# Tuning a helical minibinder against bacterial methionine--tRNA ligase

Target sequence: MKSEISYDQFGELDLRVGEVVAASLPDWSEKLVRYEVDFGEEIGKRVMFSGIREWYGPGELIGKKYVFVVNMKYKKMGPEESQGMMMMAEQEGRPVLMPVDGRIVNGSVVR

Starting minibinder, 73 residues: SYRKIRRKIEQIVNQPNLTPEQMRQYIPELQELIPQLEEALKTATGKEARRIKLYIRIAKSYIRYLEQQLAKQ

Backbone model:
Amino acid sequence: MKSEISYDQFGELDLRVGEVVAASLPDWSEKLVRYEVDFGEEIGKRVMFSGIREWYGPGELIGKKYVFVVNMKYKKMGPEESQGMMMMAEQEGRPVLMPVDGRIVNGSVVR
Amino acid sequence: SYRKIRRKIEQIVNQPNLTPEQMRQYIPELQELIPQLEEALKTATGKEARRIKLYIRIAKSYIRYLEQQLAKQ
């Protein structure tokens, strides 16, 4: 179990629901899935990468909604940048995606 | 031949902004590639076998995605 955090430390995360609207398999990686997430008007669309190709393909992500951290520093991924991070479960070293209710509006705050 | 099939699947799944006509074209193209991958799998071992299984799953899940999109039309 990680060390305790304050309410203010938790509040530093900007957590949002976003909808995956496109996904692809970049040819410069064997592990990454590239996807675009729509967070509505305030935030707009973001490009992200996750090392999940062994378990999830583009057809399994598109049209589903997830929780994301949207205030991460952008991280270089080959010739591009990942503009956030999808929250995932981990079971025995493999990622398990946690889709949320499709009725939730894109960009909704998670607290 | 597995590598050529893999590249074909990647070309299809990586295309943005598909029209319904493109979706209707790609479904049978992907369906035709799956038995070719299954045949290649019969003689594959190790990492190659795992990658063939992965691309069978990618093709099958993308067909379901395209079918769902067409059903919304």

The site on this bacterial methionine--tRNA ligase had two kinds of surface. Target L25, P58, G59 and I62 formed a largely nonpolar patch, while target E30, R53, E54 and E60 supplied charges.

The binder met it with helices 1 and 3. On helix 1, V13 rested on target L25 and P58, and N14 hydrogen-bonded to the backbone of target L25. Helix 3 contributed salt bridges from R51 and R57, along with packing from L54, I58, S61 and Y65.

All structures and outcomes here were computed predictions, and real binding may differ. Each candidate was made from, and compared with, the best design so far, called the incumbent. Changes always refer to binder residues.

## Charges facing target E30

What R51->D did to predicted binding was leave it about as it was. Binder R51, on helix 3, had formed a salt bridge with target E30. The aspartate found no steady partner, but binder K47 picked up the bridge, which may explain why reversing the charge was tolerated. The starting design remained the incumbent.

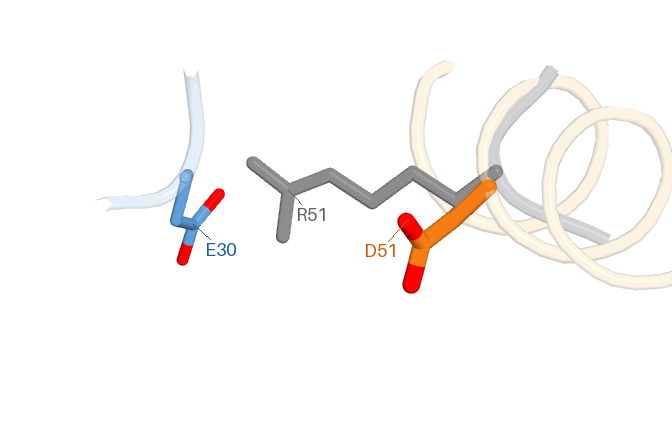
R51->D beside target E30, with the old side chain in gray, the new one in orange and the target residue in blue. The close-ups each come from a single predicted structure, whose polar contacts are dashed; the text counts only contacts that most of the models share.

The next change, R6->K, was expected to leave the complex essentially unchanged. On helix 1, the arginine had no lasting contact with the target, and the lysine only grazed target E30. Trading one positive side chain for another at the rim probably altered little, and the change was not kept.

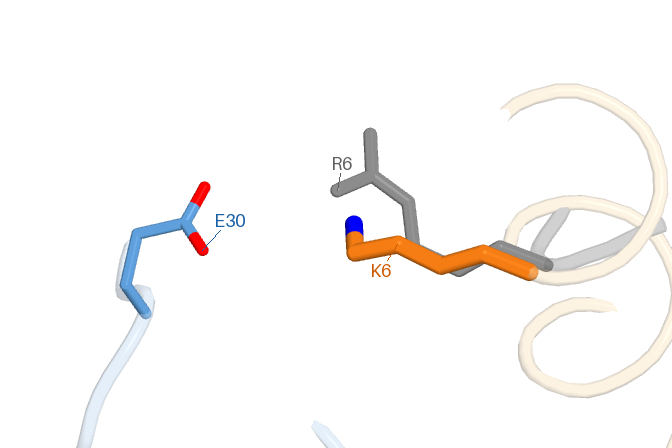
R6->K, shown with target E30.

## The surface around target L25

For the N14->P + R51->D candidate, binding was expected to fall far below the incumbent's. Binder N14 had lain against target S24 and L25 and bonded to the latter's backbone, while binder R51 had paired with target E30. The new candidate could not be placed reliably on the target. Since R51->D alone was tolerated, proline was the likelier cause: it cannot donate a hydrogen bond and tends to distort helices.

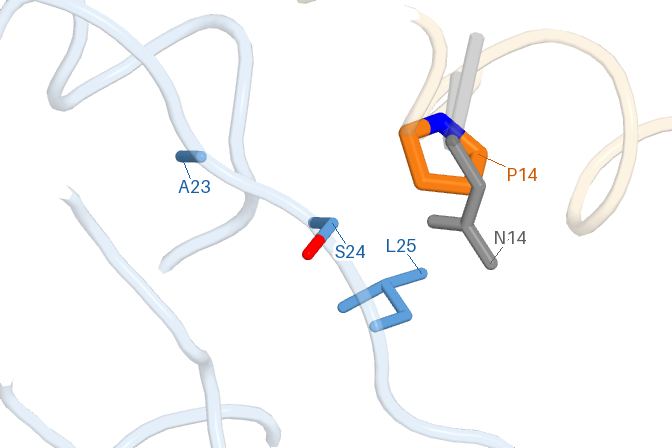
N14->P laid onto the earlier design's pose, with target A23, S24 and L25.

The V13->L candidate's modelled engagement with the target faded sharply. Valine had sat against target L25 and P58, and with leucine no dependable binding arrangement emerged. Both are hydrophobic, so the likely problem was shape, with the longer leucine needing more room than this spot offered.

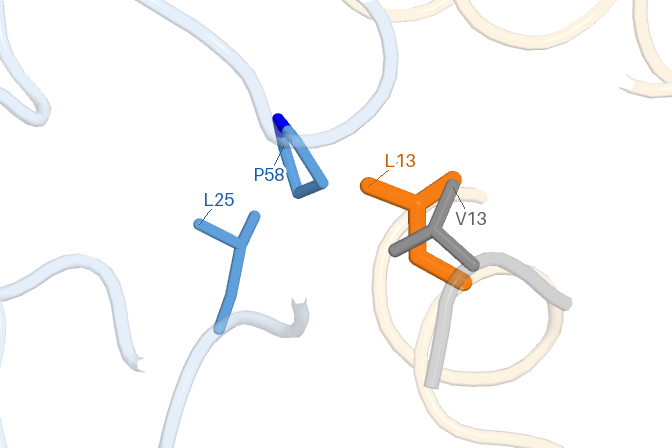
V13->L, shown with target L25 and P58.

Introducing Y55->W into helix 3 lowered the binder's predicted affinity. The tyrosine had only brushed target L25 and R53. Tryptophan settled against target L25, but binder N14 lost its contact with target S24. The larger ring may have gained its packing by disturbing the fit of helix 1, and the starting design stayed in place.

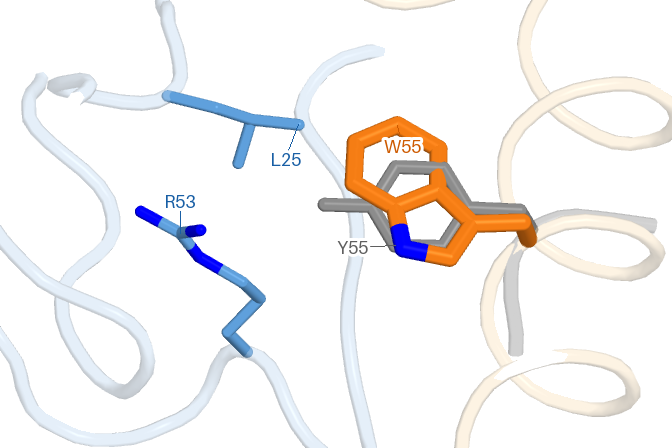
Y55->W, shown with target L25 and R53.

## Along the face of helix 3

With Y65->V, computed binding came out stronger than for the incumbent, and this candidate replaced it. Valine, late in helix 3, touched target G59 and I62 just as tyrosine had. The differences lay elsewhere: binder R57 gained packing against target E60, binder S61 reached target G59, and binder I58 moved from target L25 to G57. Binder N14 and L54 let go of target S24 and R53, respectively. The smaller side chain seemed to let the helix sit differently.

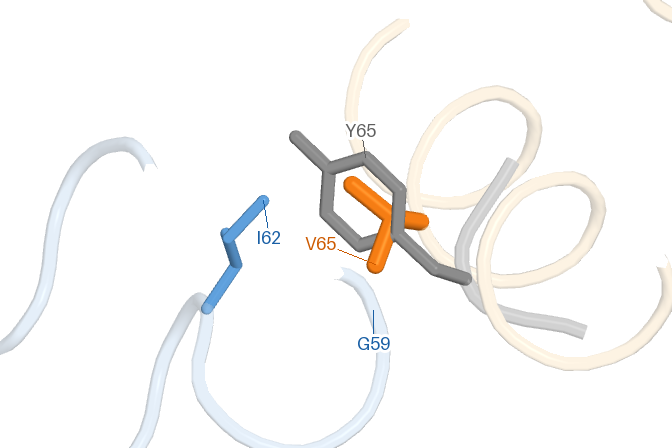
Y65->V, shown with target G59 and I62.

What R57->G + Y62->S did to predicted binding was weaken it greatly. Binder R57 had bonded to the backbone of target W55 and met target E60 through both packing and a salt bridge, whereas binder Y62 had only skimmed target P58, G59 and I62. No trustworthy pose remained. Replacing a well-connected arginine with helix-loosening glycine was a plausible cause, but neither change was tried alone.

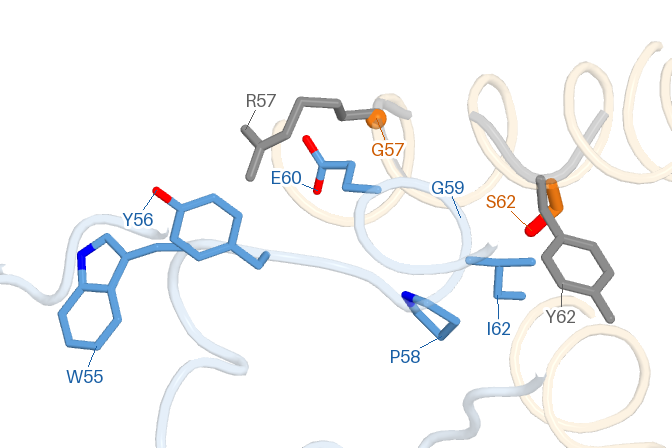
R57->G + Y62->S laid onto the earlier design's pose, with target W55, Y56, P58, G59, E60 and I62.

The pair R51->K + L54->V was expected to strengthen the complex, and both changes joined V65 in the new incumbent. Lysine kept the salt bridge to target E30, and valine kept the packing against target E54. Around them, binder Y55 gained a hydrogen bond to target R53, binder R57 gained one to the backbone of target E54, and binder I58 returned from target G57 to L25. The benefit seemed to come through these neighbours, although this candidate could not show which change was responsible.

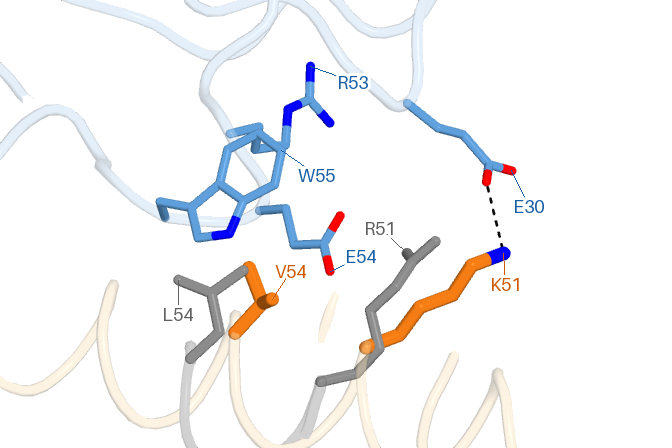
R51->K + L54->V, shown with target E30, R53, E54 and W55.

Once Y55->F was made, binding was expected to decrease relative to the incumbent. Removing the hydroxyl removed the hydrogen bond to target R53, and the ring lay against target L25 instead. Binder E10 also lost its salt bridge to target R53, and binder Y62 came away from target P58. As with tryptophan, packing against target L25 appeared to be a poor trade for tyrosine, so binder Y55 stayed.

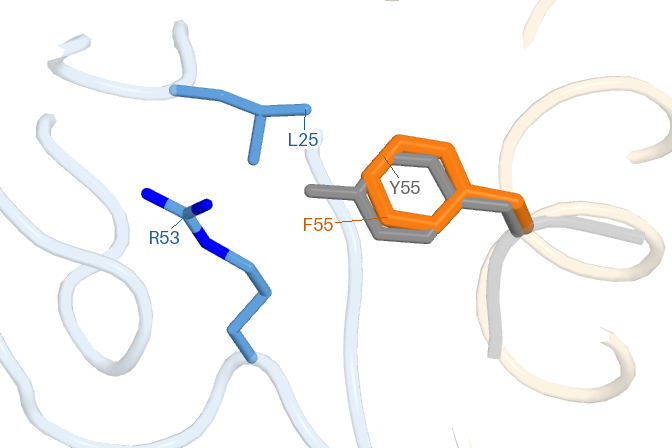
Y55->F, shown with target L25 and R53.

## Where both helices meet the nonpolar patch

The V13->P + V65->S candidate's predicted engagement dropped steeply. Binder V13 had covered target L25 and P58, and binder V65 had covered target G59 and I62, but the candidate had no convincing placement. Proline could have bent helix 1, and serine offered little nonpolar surface on helix 3. Their shares of the loss could not be separated.

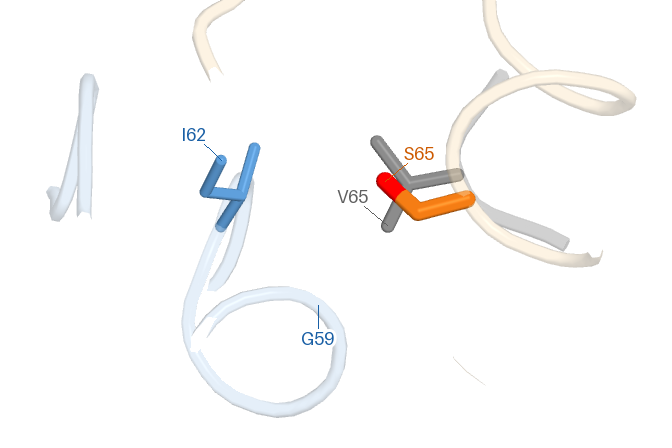
V65->S, shown with target G59 and I62.

Introducing N14->T into the binder greatly lowered its computed affinity. Asparagine had touched target L25 and hydrogen-bonded to its backbone, and with threonine the binder's position became uncertain. Threonine is polar too, but it is shorter and branches close to the main chain, so it probably could not reproduce the amide's geometry.

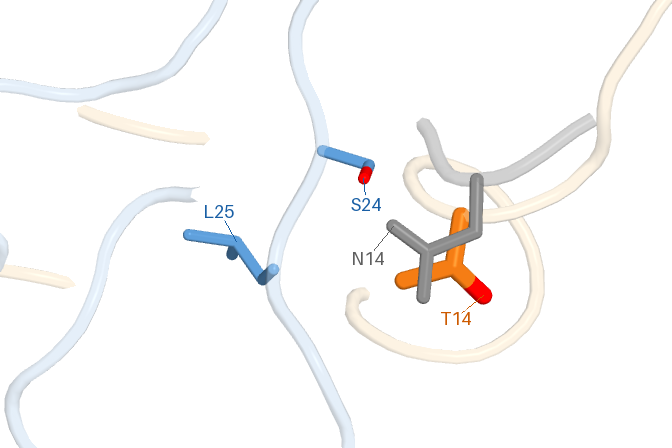
N14->T, shown with target S24 and L25.

With N14->T + S61->A, modelled binding came out far weaker than for the incumbent. Here threonine touched target S24 and made no bond to the backbone of target L25. Alanine kept serine's contact with target E60 but not with target G59. Binder V13 and I58 both lost target L25, and binder R57 stopped packing against target E60, although binder V54 gained target R53. This suggested that binder N14 helped hold its neighbours on the patch. It said little about alanine, since N14->T alone had already been very costly.

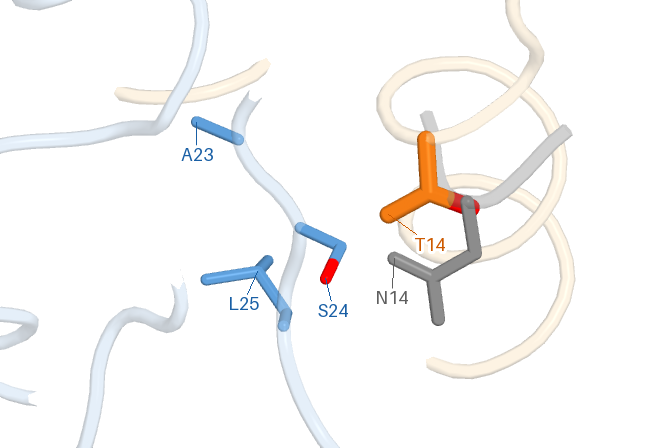
N14->T, shown with target A23, S24 and L25.

What I58->V did to expected binding was weaken it. Both side chains reached target L25 from the middle of helix 3, and binder V54 even gained a contact with target R53. The contacts therefore did not explain the loss, though valine, one carbon smaller, may have filled the space less snugly.

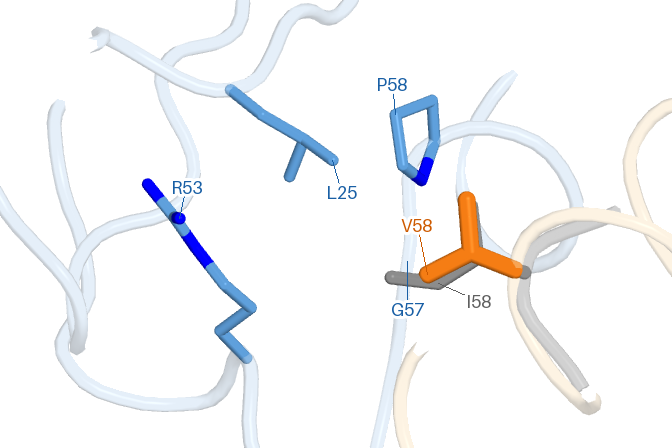
I58->V, shown with target L25, R53, G57 and P58.

Taken together, I58->V + S61->A were expected to weaken the complex severely. Binder I58 had rested on target L25, and binder S61 on target G59 and E60. With both trimmed, no reliable complex was predicted. The drop was larger than for I58->V alone, suggesting that the serine mattered, at least in that setting. The incumbent still carried K51, V54 and V65.

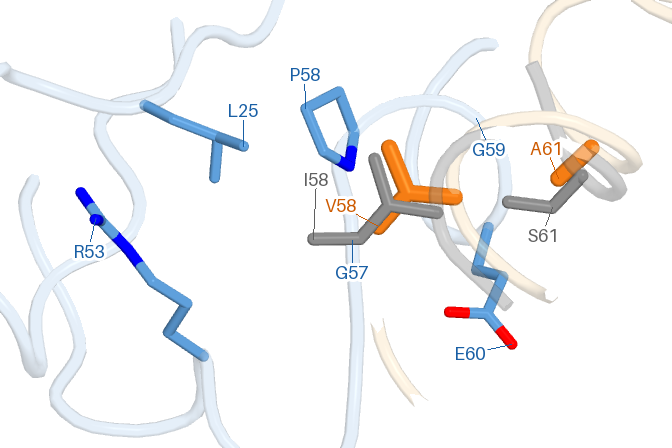
I58->V + S61->A, shown with target L25, R53, G57, P58, G59 and E60.

## Contacts near target G59, I62 and S24

For the V54->L + V65->Y candidate, binding was expected to decrease relative to the incumbent. Both changes restored starting residues. Leucine touched target R53 as well as E54, and tyrosine took over valine's contacts with target G59 and I62. Meanwhile, binder R57 lost its packing against target E60, and binder S61 lost target G59. Either change could have caused the decline, and the pair was not adopted.

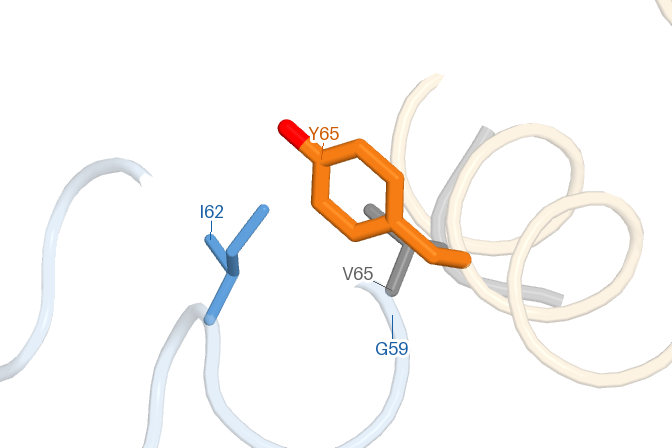
V65->Y, shown with target G59 and I62.

The V65->I candidate's engagement with the target was predicted to fade substantially. Isoleucine held on to target G59 but lost target I62, and binder Y62 slipped off target P58. Size alone was an unlikely explanation, because the larger tyrosine had kept both of valine's partners. The particular shape of isoleucine may have fitted poorly.

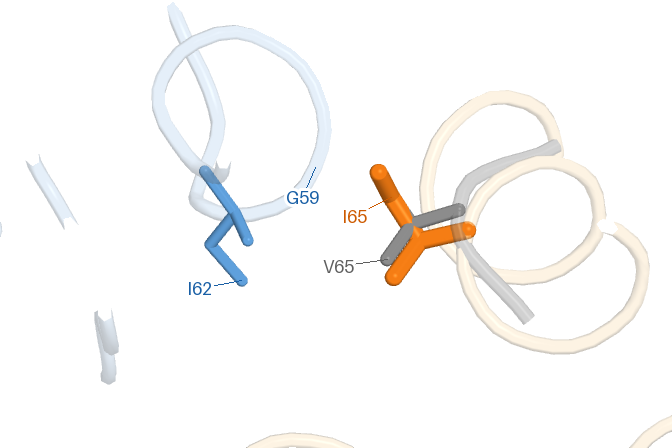
V65->I, shown with target G59 and I62.

Introducing N14->K into helix 1 lowered the modelled affinity. Lysine made only glancing contact with target S24, giving up asparagine's packing and backbone bond at target L25. Binder V13 also left target L25, and binder R57 and S61 no longer lay against target E60. A long, flexible donor apparently could not stand in for the compact amide, and the incumbent held.

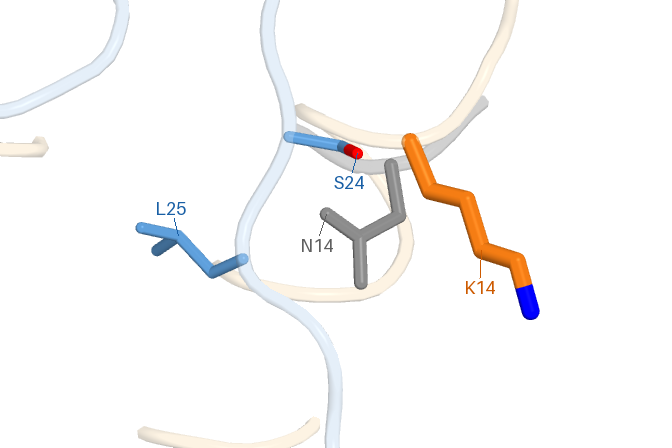
N14->K, shown with target S24 and L25.

With V65->Y alone, predicted binding came out stronger than for the incumbent, and the change was kept. Tyrosine met target G59 and I62 as valine had, while binder R57 and S61 lost packing against target E60 and G59, respectively. These contacts did not account for the gain. Valine had been preferred alongside binder R51 and L54, and tyrosine was now preferred alongside K51 and V54, so the choice seemed to depend on the rest of helix 3. This candidate also differed from V54->L + V65->Y only at binder position 54, which singled out valine as the better residue there in this background.

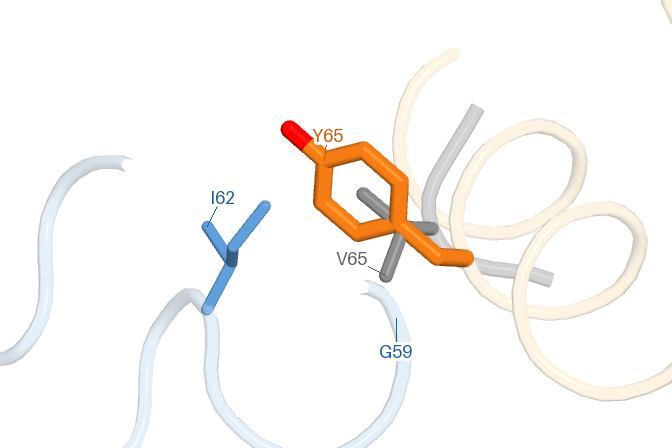
V65->Y, shown with target G59 and I62.

## The whole interface

The best design overall: SYRKIRRKIEQIVNQPNLTPEQMRQYIPELQELIPQLEEALKTATGKEARKIKVYIRIAKSYIRYLEQQLAKQ

It differed from the start only by R51->K + L54->V, yet its predicted binding was far better, and its interface was modelled with confidence. Several unchanged binder residues had become steady partners: R6 paired with target E30, E10 met target L25 and R53, Y55 bonded to target R53, and Y62 rested on target P58.

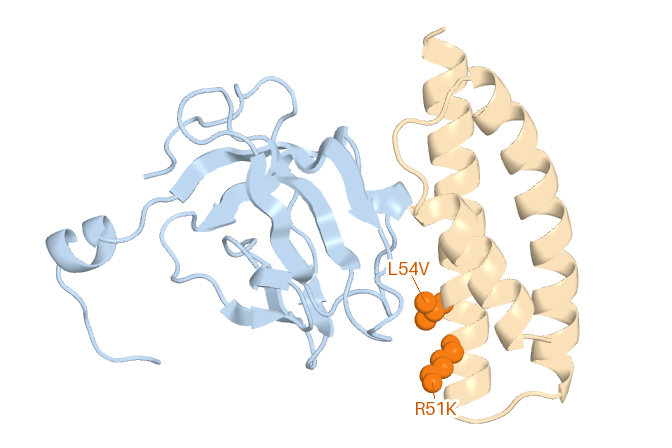
The final complex, with the target in pale blue, the binder in pale orange and the side chains changed by R51->K + L54->V as orange spheres.

Around target L25 and P58, the predictions favored a closely fitted set of binder side chains: a compact valine at 13, isoleucine at 58, and asparagine at 14 to bond with the target backbone. Near target G59, E60 and I62, they favored serine at binder position 61, on evidence from paired changes only, and tyrosine at 65 once K51 and V54 were present.

For the charged surface, they favored valine at binder position 54 against target R53 and E54, and tyrosine at 55 with its hydroxyl available to target R53. Binder R57 supplied a bond to the target backbone, though its contribution was never isolated. A positive partner for target E30 seemed able to come from more than one binder position.

The predictions argued against proline in the helix 1 contact site, any tested replacement of binder N14, other aromatic rings at 55, and stripping the side chains at 57 and 62 together. They also disfavored some apparently mild swaps in the binder: leucine at 13, valine at 58 and isoleucine at 65. On this surface, a hydrophobic side chain also needed a shape that suited its spot.